The target was a STAS/SEC14 domain-containing protein from Gammaproteobacteria.

Target sequence: MQHSAHGSYIIEQQSNILLVDVQEPFNDVTAENYHQDIKQLIEKMTGEPWGSLITFRGSSVFTPDAEQQLRETTQYRQEKGMIAIAVVILNSAYADMQQMQLQRIYHDCQIEFHVFSDSEIAADWLNDFIEQANSLKNKQRKA

Starting minibinder sequence: MTKEQALDVIENRAVYLALRGDPNAEKEFEAFLAKMAELYPDITPEDLEEEREFFKNVLEIKAQ

All structures and binding effects described here are model predictions, and experiments might show otherwise.

## Design 1: F54Q

In helix 3 of the binder, F54 rested against target Q140. The F54Q variant was predicted to bind less tightly than the starting design, which remained the incumbent. Glutamine hydrogen-bonded to Q140, but binder N57 and Q5 lost contact with target Q140 and T46, respectively. The new bonds apparently did not compensate for the aromatic ring.

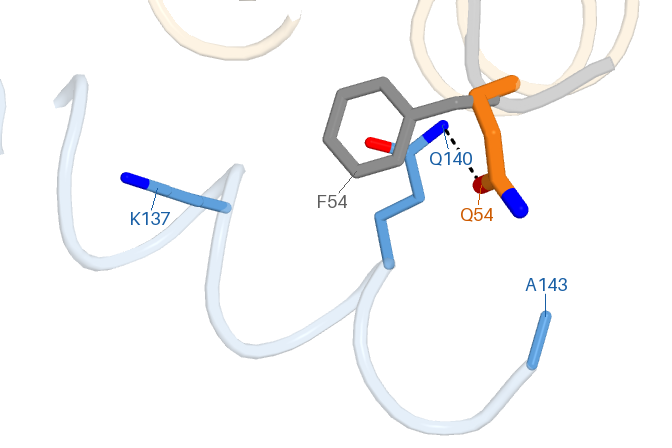
F54Q beside target K137, Q140 and A143, with the old side chain gray, the new one orange and target residues blue. Each close-up shows one of several predicted models, with close polar atoms joined by dashes; only those that persist from model to model count as bonds in the text.

## Design 2: V15F

Binder V15, in helix 1, sat among target A133, L136 and K137. As a result of V15F, predicted affinity was lost, and valine stayed. The variant could not be placed reliably, although a phenyl ring may be too bulky for this site.

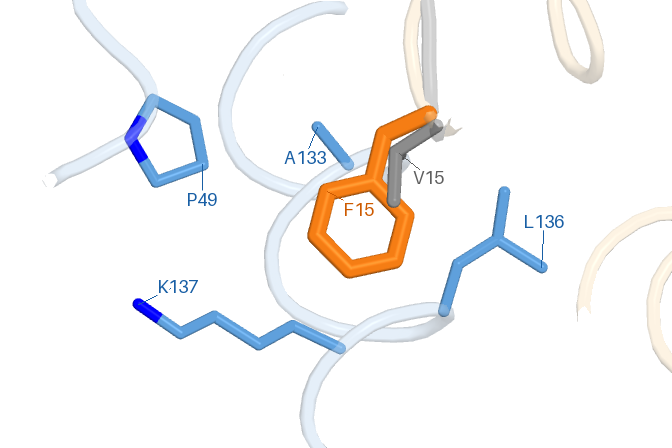
V15F with target P49, A133, L136 and K137.

## Design 3: Y40R

Y40, in a binder loop, only grazed target K80. There was reason to expect that Y40R made binding much weaker, and it was discarded. No dependable structure emerged. Repulsion from K80 or disturbance of the binder's own fold could have contributed.

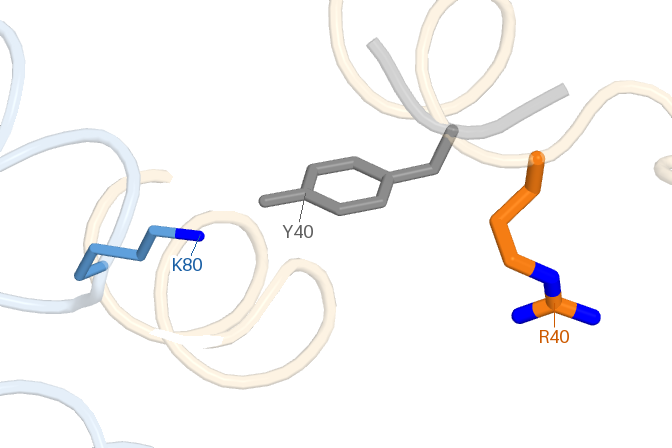
Y40R near target K80, with the variant overlaid on the earlier design's pose.

## Design 4: N12Y and E28A

In helix 1, binder N12 touched target P49 and hydrogen-bonded to K137 and the E48 backbone, while binder E28, in helix 2, brushed target Q110. With N12Y and E28A, the binder ended up binding far worse in the model, and neither was kept. Its placement was uncertain. Losing the asparagine's hydrogen bonds is a plausible cause, but the substitutions were not tested separately.

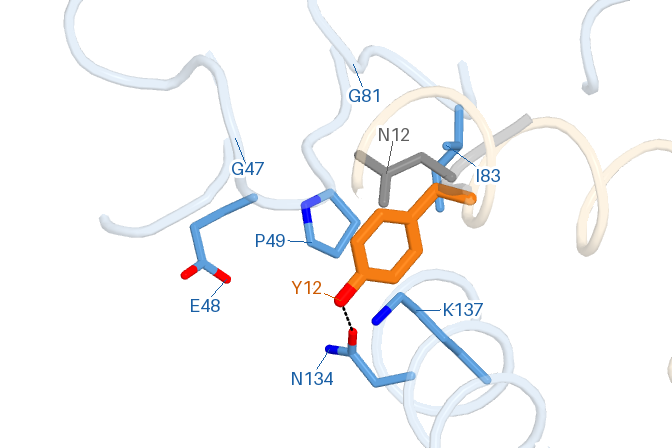
N12Y amid target residues including E48, P49, G81 and K137.

## Design 5: E11W

Binder E11, in helix 1, lay just within reach of target K137. Introducing E11W gave a steep decline in predicted binding, so the incumbent stood. The new contacts could not be assigned, but glutamate may offer a charge attraction that tryptophan lacks.

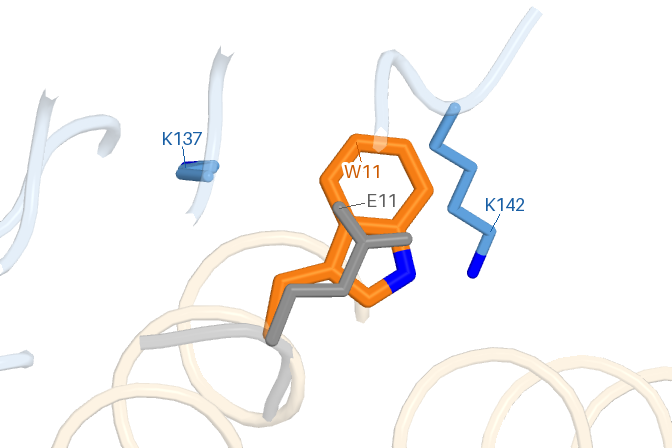
E11W with target K137 and K142.

## Design 6: M1Y and F54H

The binder's N-terminal M1 lay against target T46, and its F54 against target Q140. The variant carrying M1Y and F54H was predicted to bind far less tightly than the incumbent and was dropped. Without a trustworthy structure, or either substitution alone, the loss could not be apportioned.

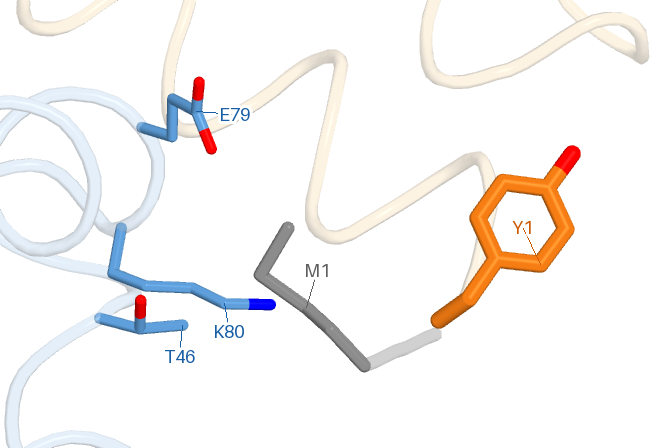
M1Y with target T46, E79 and K80.

## Design 7: Y16K

Binder Y16, in helix 1, contacted target I83, I111, E112 and F129 and hydrogen-bonded to the E112 backbone. As a result of Y16K, predicted affinity was gained, and this design became the incumbent. Lysine still met I83 and F129 and bonded to the target's Q110 backbone, while binder R13 moved its hydrogen bond from that backbone to target Q78. A flexible chain may fit this site better than a rigid ring.

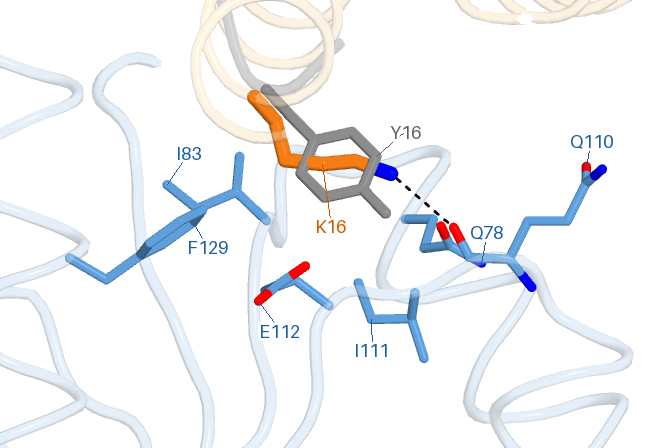
Y16K with target Q78, I83, Q110, I111, E112 and F129.

## Design 8: E11R and K35A

Binder E11 skirted target K137 and R141, and binder K35, in helix 2, formed a salt bridge with target E79. E11R and K35A together were expected to make binding much weaker, and both were rejected. Arginine made only marginal contact with K137, alanine found no stable partner, and binder V9 lost E79. Either the missing salt bridge or a positive charge beside basic target residues could explain the result.

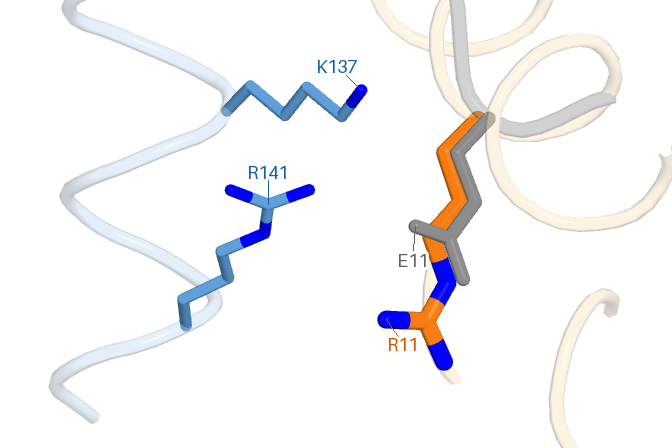
E11R with target K137 and R141.

## Design 9: V58L

In helix 3, binder V58 leaned on target L136 and Q140. With V58L, modelled binding ended up far worse, leaving the incumbent unchanged. Leucine reached the same partners, but binder Q5 lost target T46, and binder N12 lost a hydrogen bond to the target's G81 backbone. The larger side chain may have nudged the binder out of position.

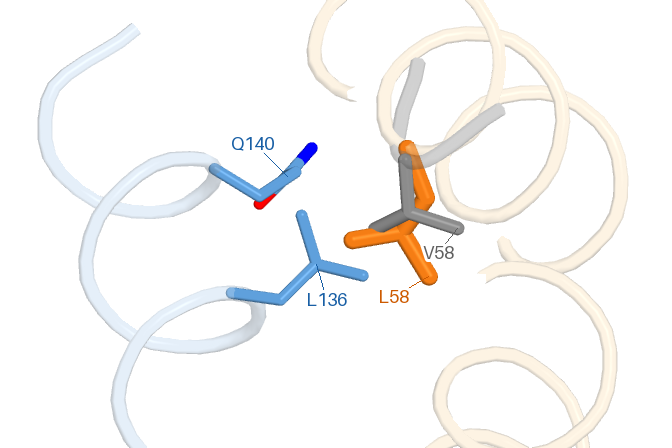
V58L with target L136 and Q140.

## Design 10: K62H

Binder K62, near the end of helix 3, made only glancing contact with target L136. Introducing K62H gave no appreciable shift in predicted binding, and lysine was retained. Histidine settled against L136 while binder Q5 lost target T46, changes that may have been minor or offsetting.

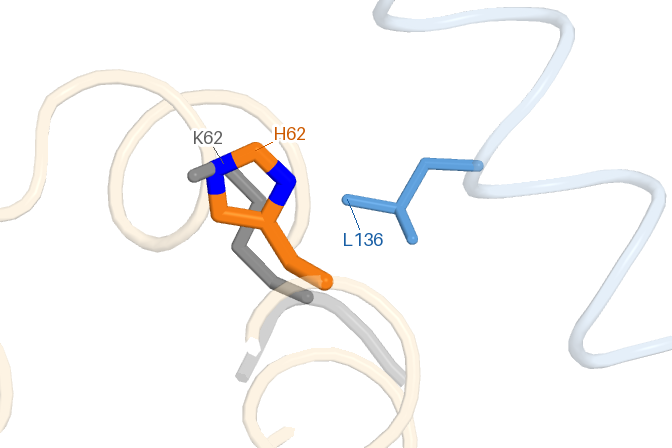
K62H beside target L136.

## Design 11: F54D

The ring of binder F54 still lay against target Q140. The F54D variant was predicted to bind less tightly than the incumbent and was set aside. Aspartate touched and hydrogen-bonded to Q140, but binder Q5 lost target T46, and the bond from binder N12 to target G81 disappeared. Like glutamine, aspartate seemed a poor replacement for a broad nonpolar surface.

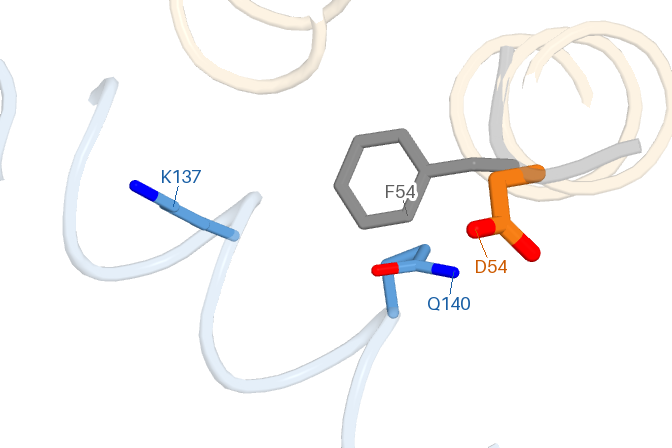
F54D with target K137 and Q140.

## Design 12: V15M

Binder V15 faced A133, L136 and K137 on a target helix. As a result of V15M, much predicted affinity was lost, and valine was kept. Methionine reached A133 and K137 but not L136. Binder N12 lost its bond to K137, and binder N57 and V58 lost target Q140 and L136, respectively, suggesting that the longer chain wedged the surfaces apart.

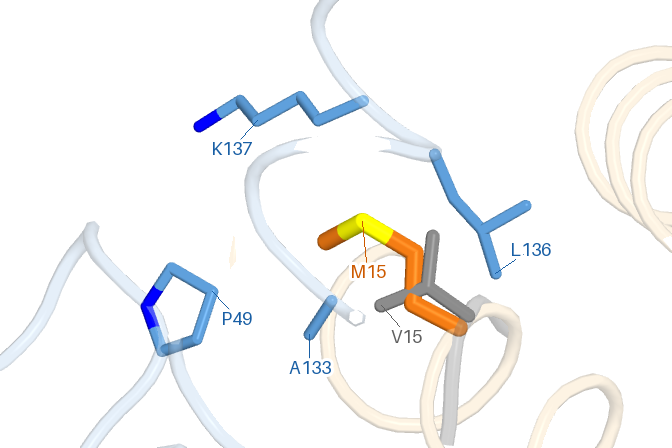
V15M with target P49, A133, L136 and K137.

## Design 13: V15T

V15T exchanged a methyl group for a hydroxyl where the binder met target A133, L136 and K137. There was reason to expect weaker binding, so the substitution was not adopted. Threonine retained only K137. Because it is close to valine in size, the site probably requires nonpolar character as well as compactness.

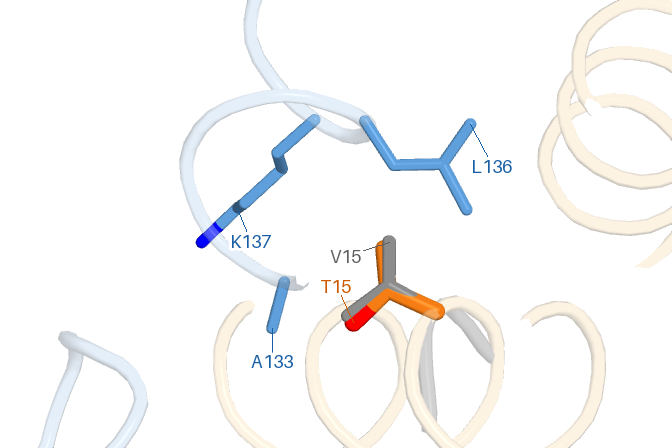
V15T with target A133, L136 and K137.

## Design 14: E11F

Binder E11 sat at the fringe of target K137 and R141. With E11F, the binder ended up binding far worse in the prediction, and glutamate remained. The bound arrangement was unresolved. Every design that removed this carboxylate fared badly, consistent with an electrostatic role despite its slight contact.

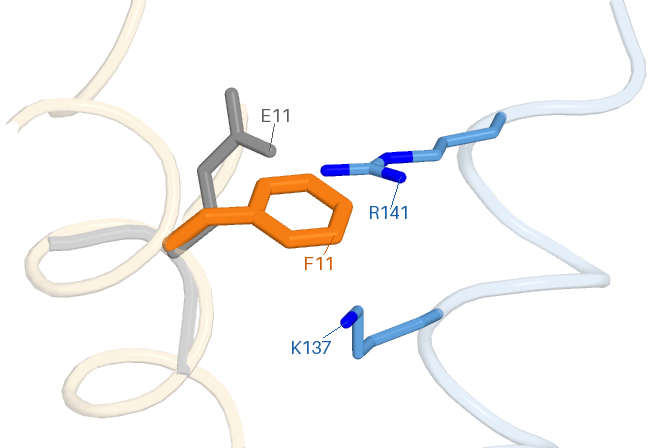
E11F with target K137 and R141.

## Design 15: K35R

Binder K35 lay along target E79 and paired with its charge. Introducing K35R gave an improvement in predicted binding and a new incumbent. Arginine preserved the salt bridge. Its guanidinium group may engage the carboxylate more favorably, although no added contact accounted for the gain.

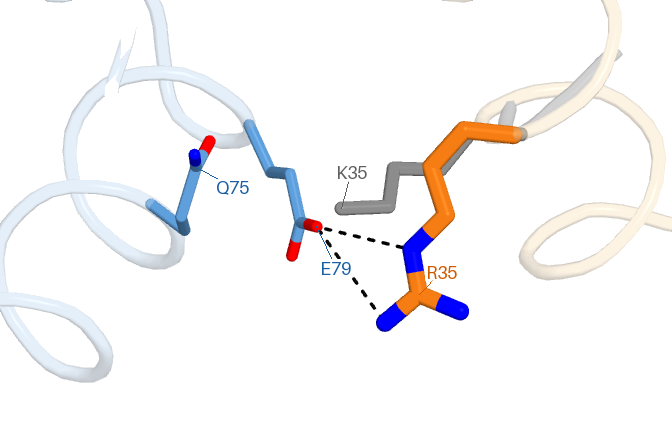
K35R with target Q75 and E79.

## Design 16: E28D and V58A

In the incumbent, binder E28 contacted target Q110, and binder V58 contacted target L136 and Q140. The variant with E28D and V58A was predicted to bind more tightly, and both were carried forward. Aspartate only skimmed Q110 and alanine kept just L136, while binder K16 gained target E112 and binder N57 lost Q140. Relief of crowding would agree with the V58L result, but neither substitution could be credited alone.

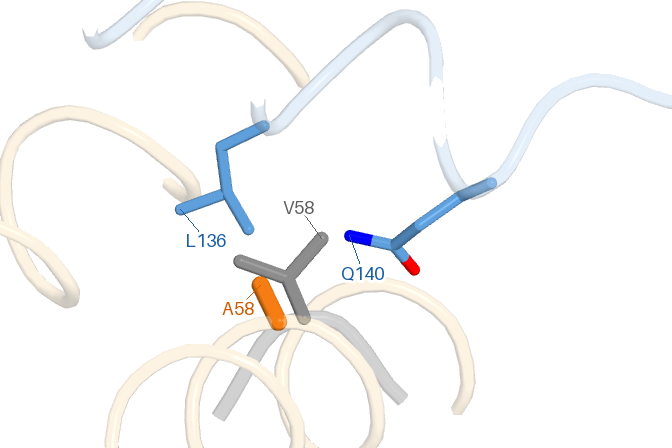
V58A with target L136 and Q140.

## Design 17: K16M

Binder K16 touched target I83, E112 and F129 and hydrogen-bonded to the Q110 backbone. As a result of K16M, predicted affinity was gained, and the variant replaced the incumbent. Methionine gave up that bond but added target I111, while binder R13 lost its bond to target Q78. It probably combined lysine's flexibility with a better match to this largely hydrophobic patch.

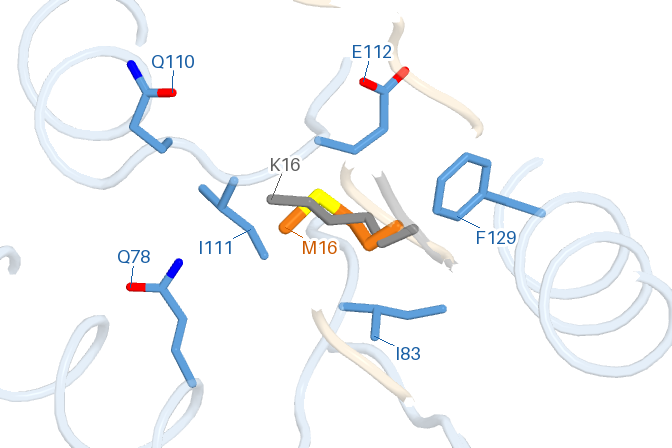
K16M with target Q78, I83, Q110, I111, E112 and F129.

## The resulting binder and the target's preferences

Design 17 was the best overall, differing from the start by Y16M, E28D, K35R and V58A. Its interface was modelled with confidence, and its predicted binding was far better than that of the starting design.

Final sequence: MTKEQALDVIENRAVMLALRGDPNAEKDFEAFLARMAELYPDITPEDLEEEREFFKNALEIKAQ

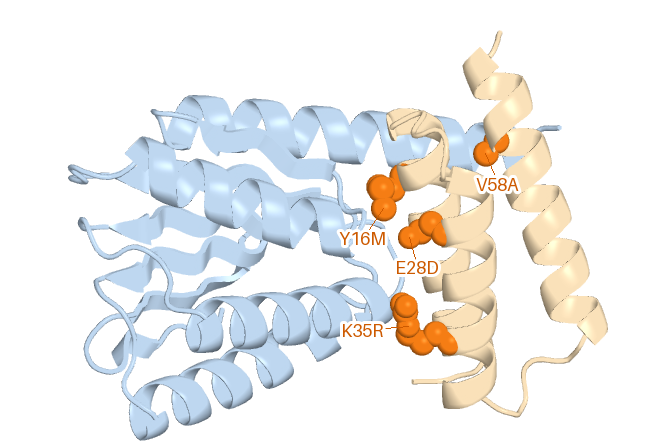
The final complex, with the target pale blue, the binder pale orange and side chains that differ from the start as orange spheres.

The predictions favored an interface centered on binder helix 1. Position 15 was best served by small, nonpolar valine against target A133, L136 and K137, and position 16 by flexible, hydrophobic methionine against target I83, I111 and F129. Binder N12 hydrogen-bonded to target K137 and the E48 and G81 backbones. Binder V9, R13, L19 and R20 added packing, backbone hydrogen bonds and a salt bridge to target E112, although none was varied.

On the flanking helices, the predictions favored arginine at binder position 35 opposite target E79, phenylalanine at 54 against target Q140, and the shorter D28 and A58 as a pair. They argued against larger or polar residues at 15, polar replacements at 54 and extra bulk at 58. They also favored keeping binder E11 and Y40, whose sparse contacts with the target gave little warning of the predicted cost of replacing them.